# Review of a minibinder against an immunity protein 63 domain

The target was an immunity protein 63 domain-containing protein from Chloroflexota, possibly a single domain of a longer chain. Its site spanned an exposed strand, neighbouring loops and several helices, with hydrophobic patches set among many arginines.

Target sequence: MITLQELQFQVEELAKKIDAPAKFFPTFGMSKNDGTPNIEMNGKTYYYEAYDRDAVCIHRRTTRLPRLMYWIFENITHQMGFAYESAHRDPRVPLRKLAFQHQLELLEILQYQWRELREREIAEILDRHPYQYDLFQSKAE

Starting 76-residue minibinder: SEFEELMKEFKKKFGNQAKFLEDILYDYYKKYGEKEGVEYAKLQIEEQGPYVEDLMKSRASEDDKSKYSKYFDDLQ

In silico complex, binder last:
């Protein structure tokens, strides 16, 4: 099991490949209590948790570093995708579509298996929350 | 302002788990002003509300026994 310092270094090095802003990173050992994920280690378990005003809002744990790394970068690329969509807003394209596409492109740069997993997750999300192609135009008025 | 009232409502409903939307709404408001910021915030709240609620539930707990954990068995 690696140290938090080694994990932070690996995250920072991998984030450089996609130019991820540091403001989207989790914390390593010291929670901000503002919804930002924090990483802790206890025994053989990695904890990926977020607190918002003392309420737990993310609670994930794993013994497997590759899964923790996916959670970290899925979260980072999720934020980058929505920032991209906001900066490239096209009212002819439903919300979330550009964000998810950008997220997948970033994950593919990091590891193709992360892209494949996220595609499956997004397909499940879209089954529950399909894109709404006409909603923006009527709601924007 | 109307934007500030919308952001108070947004924060009350979703908390900081939707920080990714909150940040882009403020950035959009700062760049394009009150009218466009309010329109974009209303759109995001309406369109993304159910997605954000679902996201909050999925992030609330996940462990090695989730249906996706098997995708990492071959990466070690």
């Amino acid at each position: 099991m690696i140290t938090l310092q080694e994990l932070q270094f690996q995250v920072e090095e991998l984030a450089k490949k996609i130019d991820a802003p540091a403001k989207f990173f989790p914390t390593f050992g010291m929670s901000k209590n503002d919804g930002t994920p924090n990483i802790e280690m206890n025994g053989k378990t990695y904890y990926y948790e977020a607190y918002d005003r003392d309420a737990v809002c993310i609670h994930r744990r794993t013994t497997r570093l590759p899964r923790l790394m996916y959670w970290i970068f899925e979260n980072i690329t999720h934020q980058m995708g929505f920032a991209y969509e906001s900066a490239h807003r096209d009212p002819r394209v439903p919300l979330r579509k550009l964000a998810f596409q950008h997220q997948l492109e970033l994950l593919e740069i990091l590891q193709y298996q992360w892209r494949e997993l996220r595609e499956r997750e997004i397909a499940e999300i879209l089954d529950r929350h399909p894109y709404q192609y006409d909603l923006f135009q009527s709601k924007a008025e | 302002s109307e934007f500030e009232e919308l952001m108070k409502e947004f924060k009350k409903k979703f908390g900081n788990q939707a920080k990714f939307l909150e940040d882009i709404l403020y950035d959009y408001y700062k760049k394009y002003g009150e009218k466009e910021g309010v329109e974009y915030a209303k759109l995001q709240i309406e369109e993304q509300g159910p997605y954000v609620e679902d996201l909050m539930k999925s992030r609330a707990s996940e462990d090695d026994k989730s249906k996706y954990s098997k995708y990492f068995d071959d990466l070690q």

At the start, binder N16 met target D34 and D52, binder F20 lay against target H78 and F82, and binder Y51 sat among target R96, F100 and I125. Further along, the binder paired its backbone with the target strand around H59, and its last helix covered target P66 and L117.

Nothing was measured in a laboratory; all structures and outcomes were computed predictions. Each mutant was made from the running best and ranked against it.

Mutant 1. N16D, L21S, D54F and L75F ranked far lower than the start. The mutant could not be placed reliably, so its contacts were unknown. Binder N16 had hydrogen-bonded to target D52, and binder D54 had paired with target R128, so creating a repulsion and removing a salt bridge may both have hurt.

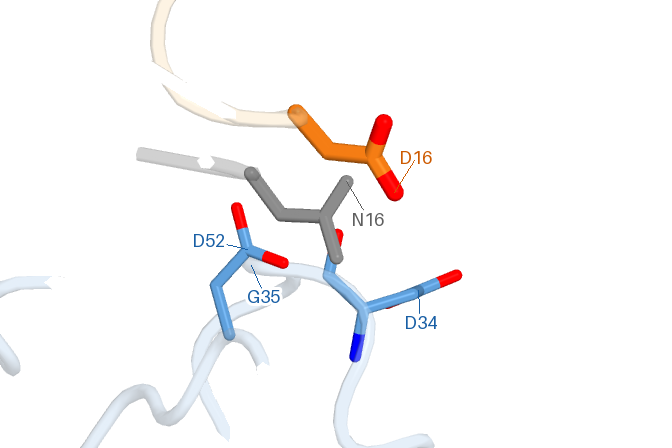
N16D beside target D34, G35 and D52, with the old side chain gray, the new one orange and target residues blue. Dashes in these pictures mark polar contacts in a single prediction; the text follows the consensus of the predictions, so the two can differ.

Mutant 2. With E47R, Y51L, D54N and D63E, the design ranked far worse, and no dependable binding geometry emerged. Binder Y51 had hydrogen-bonded to target H78 while resting against R96, F100 and I125. Leucine lacks both the hydroxyl and the ring, and asparagine at 54 cannot form a salt bridge with target R128; either loss could have contributed.

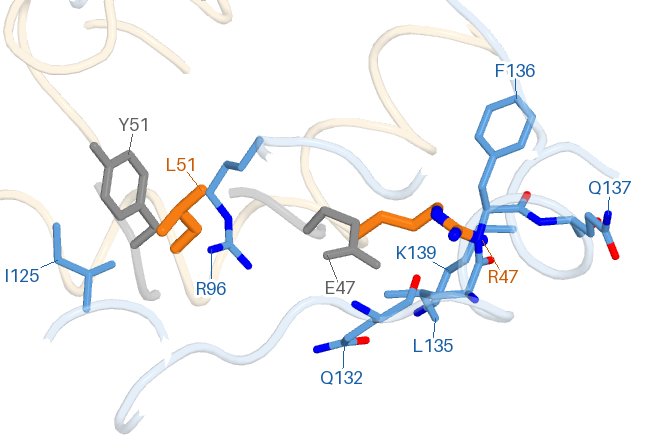
Y51L and E47R laid onto the earlier design's pose, near target R96, I125, Q132 and L135.

Mutant 3. A60G and L75F left the ranking about level and were not kept. Binder G60 lost the backbone hydrogen bond to target H59, and binder F75 left the leucine's place on target P66 and Q113. New hydrogen bonds from binder Y28 and Y40 to target R89 and E85 may have compensated.

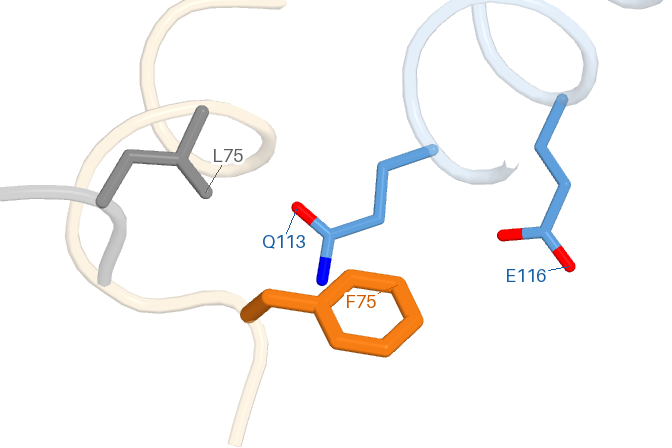
L75F near target Q113 and E116, with the old binder laid onto the new pose.

Mutant 4. L21P with E46G ranked far lower. Binder L21 had touched target F82, and binder E46 had paired with target K139; neither replacement held a contact. Both positions lay in helices, which proline and glycine tend to destabilize, so a disturbed fold was a plausible cause.

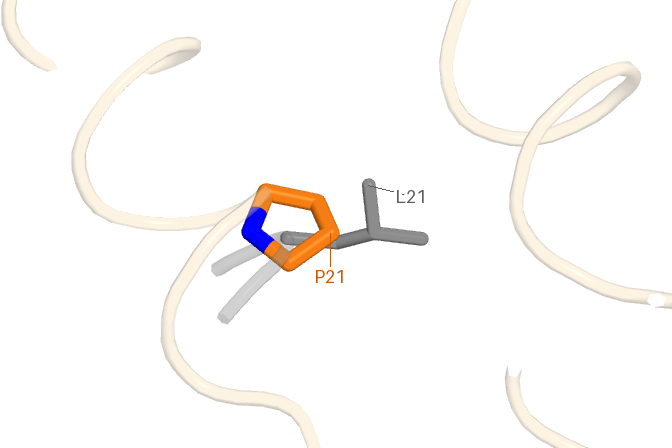
L21P, with the old binder laid onto the new pose and no target residue near enough to draw.

Mutant 5. F20V and Y51F ranked worse. Valine in the binder's second helix still reached target F82, but no longer H78 or Q79. Binder F51 kept the tyrosine's packing and added target H129, yet lacked its hydrogen bond to target H78. Both mutations thus withdrew from the same histidine, which may explain the drop.

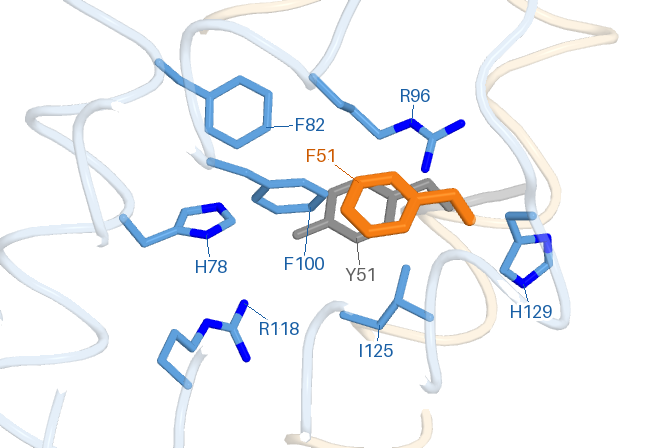
Y51F among target H78, R96, F100, I125 and H129.

Mutant 6. E46K and A60K, both in the third helix, ranked far higher and became the running best. Binder K46 gave up the salt bridge to target K139 and found no lasting partner. Binder K60 lay against target C57, replacing a backbone bond to target H59. Elsewhere, binder K11, I24 and D27 gained contacts with target R53, L95 and S86, respectively. The benefit may have come from this broader resettling, and neither lysine could be credited alone.

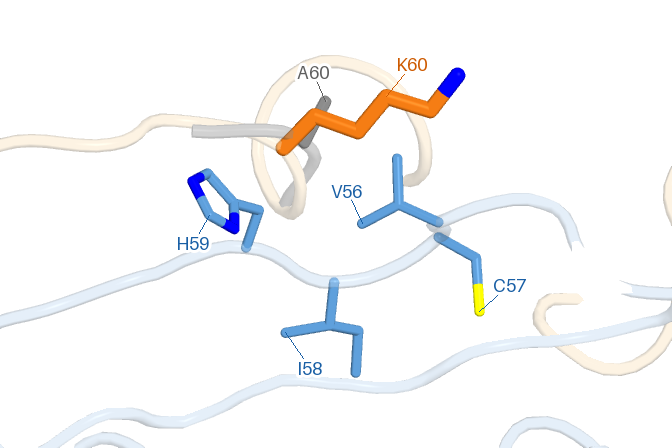
A60K beside target V56, C57, I58 and H59.

Mutant 7. E47S and L75E ranked about the same as the new running best and were not retained. Binder S47 traded packing against target Q132 and L135 for a hydrogen bond to Q132. Binder E75 left target P66 and Q113 to pair with R64. Polar gains seemingly balanced the lost packing.

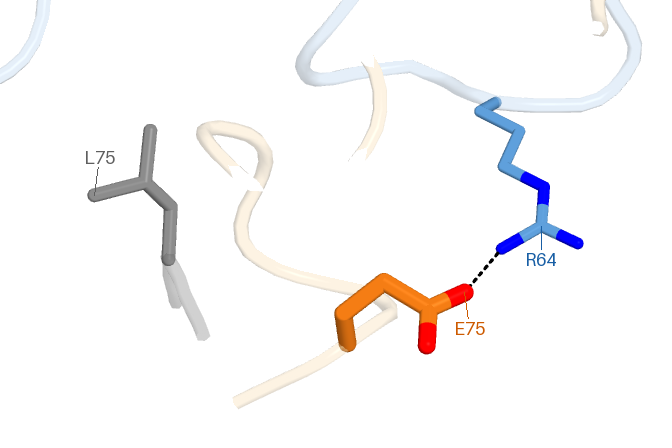
L75E near target R64, with the old binder laid onto the new pose.

Mutant 8. Combining F14D, Q44W, S66E and L75M lowered the ranking. The large ring of binder W44 kept target L95 and reached F82 instead of F136, but the other new side chains made no stable contact. Losing binder S66's hydrogen bond to target R67, or binder N16's hold on target D34, may have contributed.

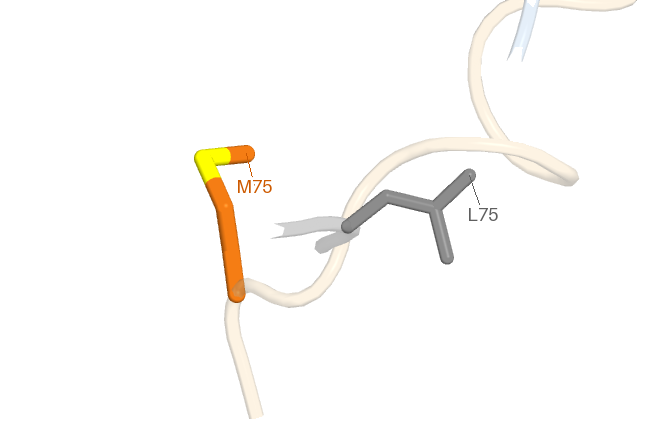
L75M, with the old binder laid onto the new pose and no target residue within drawing range.

Mutant 9. Q17L, I24V, Q48E and K67L made little difference to the ranking and were not kept. Binder L17 lost a hydrogen bond to the backbone of target G35, binder V24 retained only target F82, and binder L67 lost the salt bridge to target E124. Binder E48 turned a hydrogen bond with target R96 into a salt bridge, perhaps offsetting those losses.

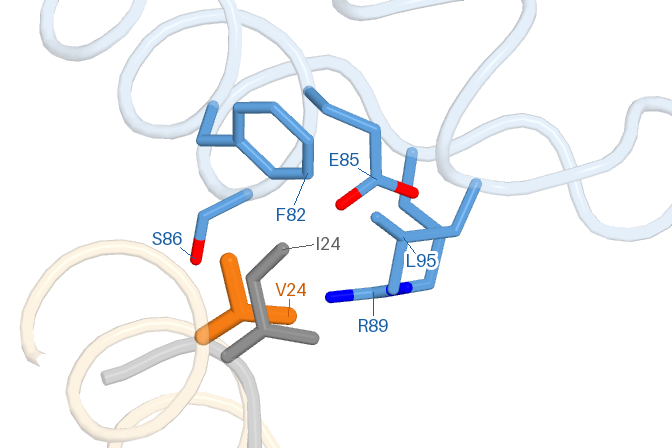
I24V near target F82, S86 and L95.

Mutant 10. Q17P, L21T, D27N and R59K ranked far worse. Binder K59 preserved the backbone pairing with target H59, so the trouble probably lay elsewhere. Proline at 17 lost the glutamine's contacts with target G35, C57 and I58, and neighbouring binder N16 came off target D34. Binder N27 also dropped the hydrogen bond to target S86.

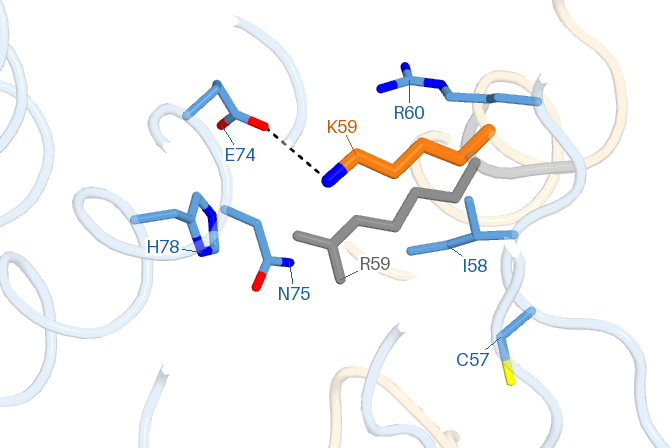
R59K near target C57, I58 and R60.

Mutant 11. The design carrying E47A, Q48H, E62A and K67Y ranked lower. Binder A62 lost its salt bridge to target R61, binder H48 lost the hydrogen bond to target R96, and binder Y67 leaned on target R120 instead of pairing with E124. Since mutant 9 had tolerated losing that last pair, the other losses seemed likelier causes.

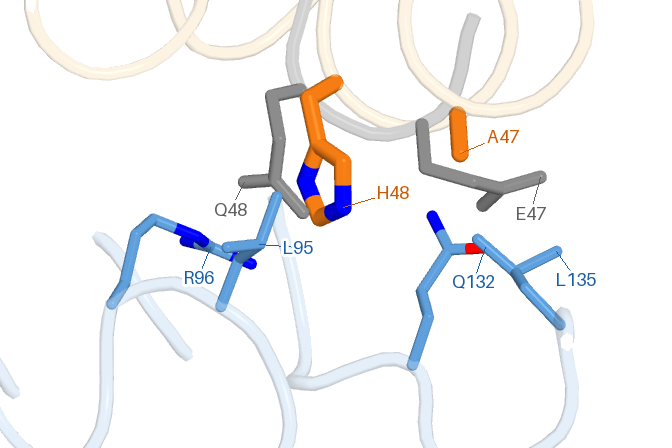
Q48H and E47A beside target L95, R96, Q132 and L135.

Mutant 12. N16D, L21I, Q44L and K67L ranked far lower. Binder N16 had hydrogen-bonded to target D52 and the backbone of D34; aspartate lost those bonds and put a negative charge beside D52. Binder L44 still touched target L95, and K67L had been tolerated before, making N16D the leading suspect.

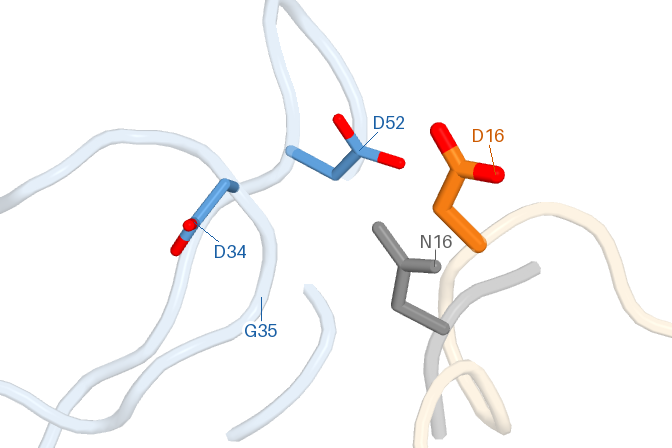
N16D beside target D34, G35 and D52.

Mutant 13. With F14L, Q48M, P50V and Y71D, the binder ranked worse. Binder M48 packed against target F82 and R96 but lost the hydrogen bond, while binder V50 reached target H129. Binder D71 formed a salt bridge with target R120 at the expense of the ring's packing on L117 and R120, possibly a poor trade on a partly hydrophobic surface.

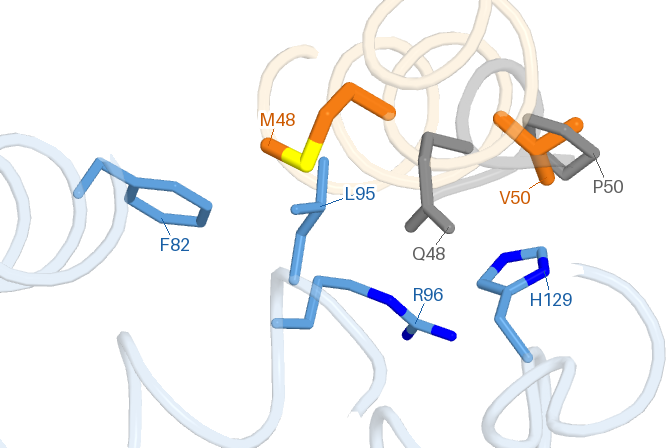
Q48M and P50V near target F82, L95, R96 and H129.

Mutant 14. Q48R, K65P, S69R and Q76I ranked far worse. Binder R48 gained a salt bridge to target E85 and a hydrogen bond to the backbone of L95, although it stopped hydrogen-bonding to R96. Binder R69 brought positive charge close to target R67, and proline may have constrained the binder loop. These liabilities perhaps outweighed the new bonds.

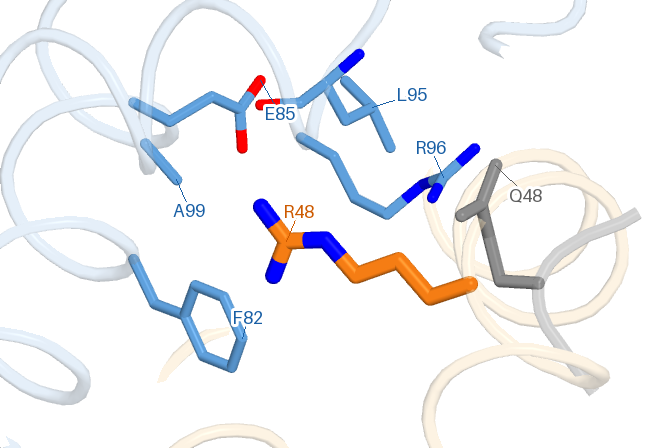
Q48R among target F82, E85, L95 and R96.

Mutant 15. G15Y, L55H, F72Y and Q76Y sent the ranking far lower. Binder Y72 kept the phenylalanine's partners, target P66, R67, Y70 and L117, and the other positions had only grazed the target. Binder N16 lost its contacts with target D34, but those at the mutated positions did not explain the fall.

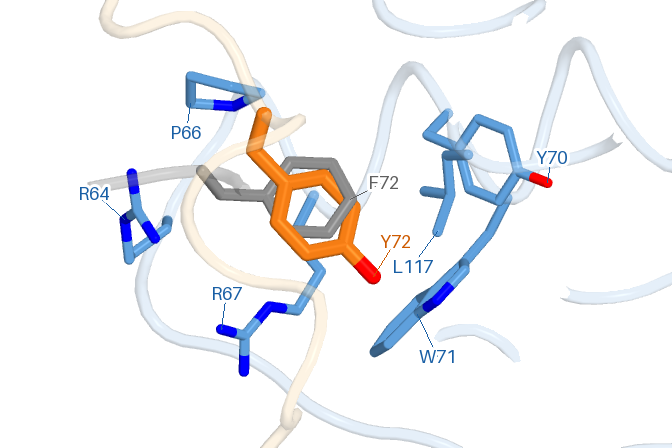
F72Y among target P66, R67, Y70 and L117.

Mutant 16. I24V, S61Y, S69A and Y71F ranked higher and were carried forward as the running best. Binder Y61 rested on target H59, which serine had scarcely reached. Binder F71 lost the hydrogen bond to target R120 but packed against E116, L117 and R120. Binder V24 kept only target F82, and binder A69 stayed peripheral. Binder K60 also regained backbone pairing with target H59. Better aromatic packing and strand fit may have helped, though no mutation was isolated.

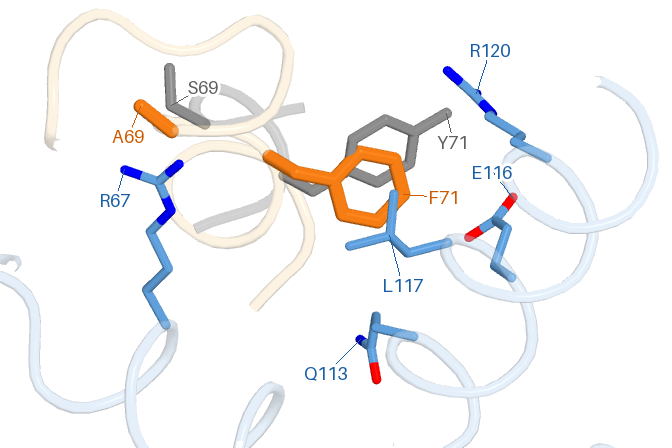
Y71F and S69A near target R67, E116, L117 and R120.

Mutant 17. K31L, E47K, L55I and R59M ranked far worse than that running best. Binder K47 lost a hydrogen bond to target Q132 but paired with D134, and binder I55 gained target I125. Binder M59 kept its backbone bond to target R60 while coming off I58, and binder V24 slipped from target F82. These mixed changes gave no clear explanation.

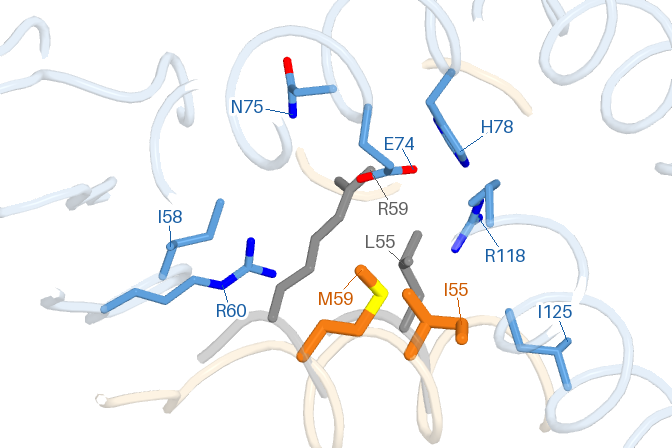
R59M and L55I near target I58, R60, H78 and I125.

Mutant 18. After V24Q, E47L, Y61S and Q76N, the design ranked lower. Polar binder Q24 only brushed target F82, and restoring serine at 61 removed the ring from target H59. Binder L47 moved from target Q132 to L95 and D134. Reduced cover of the two target rings was one possible cause.

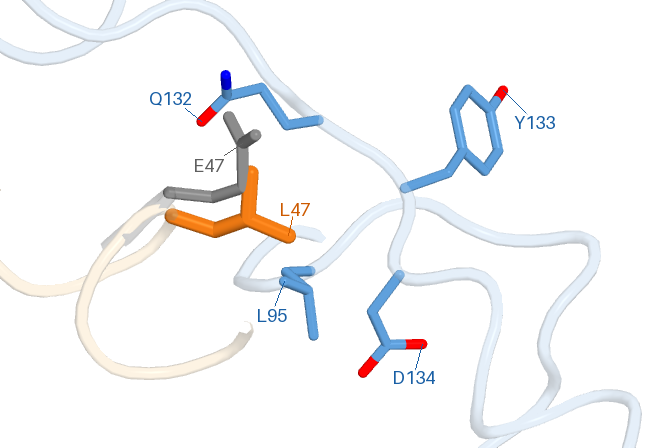
E47L near target L95, Q132, Y133 and D134.

Mutant 19. N16S, F20Y, K60R and D64G ranked far lower. Binder S16 still bonded to target D52 but no longer reached D34, and binder Y20 lost target H78. Glycine at 64 removed the hydrogen bonds to target T62 and T63. Binder R60 added bonds to the backbone of target V56 and C57, apparently too little to compensate.

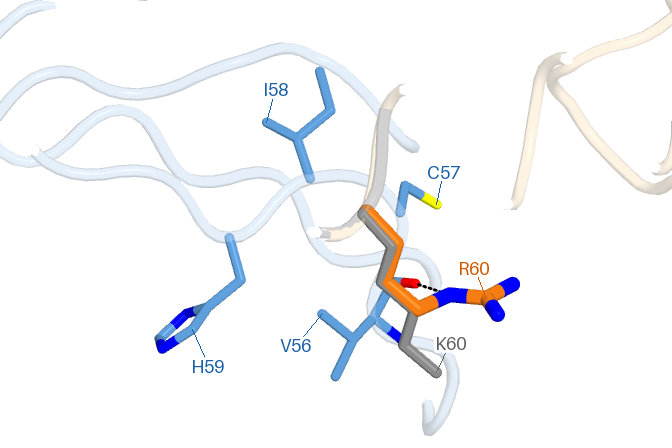
K60R beside target V56, C57, I58 and H59.

The overall best was mutant 16, which carried I24V, E46K, A60K, S61Y, S69A and Y71F. It ranked far higher than the start, and its interface was predicted with confidence.

Final sequence: SEFEELMKEFKKKFGNQAKFLEDVLYDYYKKYGEKEGVEYAKLQIKEQGPYVEDLMKSRKYEDDKSKYAKFFDDLQ

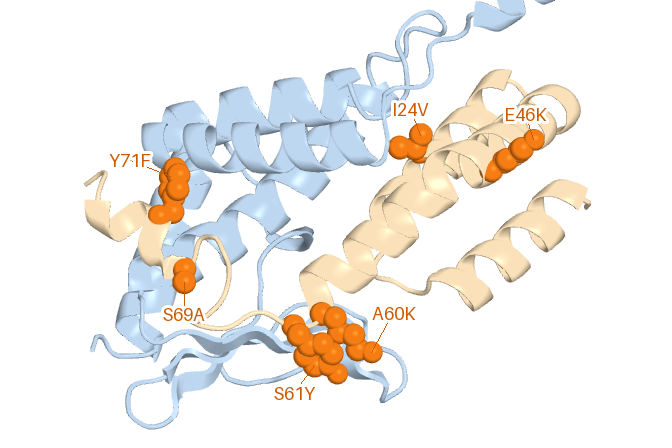
The final complex, with the target pale blue, the binder pale orange and side chains that differ from the start as orange spheres.

The predictions favored aromatic side chains on the target's hydrophobic patches: binder F20 on target H78 and F82, binder Y51 on target F100 and I125 with a hydrogen bond to H78, and binder Y68, F71 and F72 around target L117. Along the target strand they favored backbone pairing, with lysine at binder position 60 and a ring at 61. Acidic binder residues suited the arginines, with D54 facing target R128, E62 facing target R60 and R67, and D73 facing target R64. Hydrogen bonds held the loops, from neutral binder N16 to target D34 and D52, and from binder D64 to target T62 and T63. Binder positions 67 and 75 appeared more tolerant.

Because mutations always came in groups, the cautions remained inferences. The predictions disfavored designs with an acid at binder position 16, proline at 17, 21 or 65, or positive charge at 47, 48 or 69. They also went against designs that removed the rings at 20, 51 or 71, or the acids at 54, 62 or 64.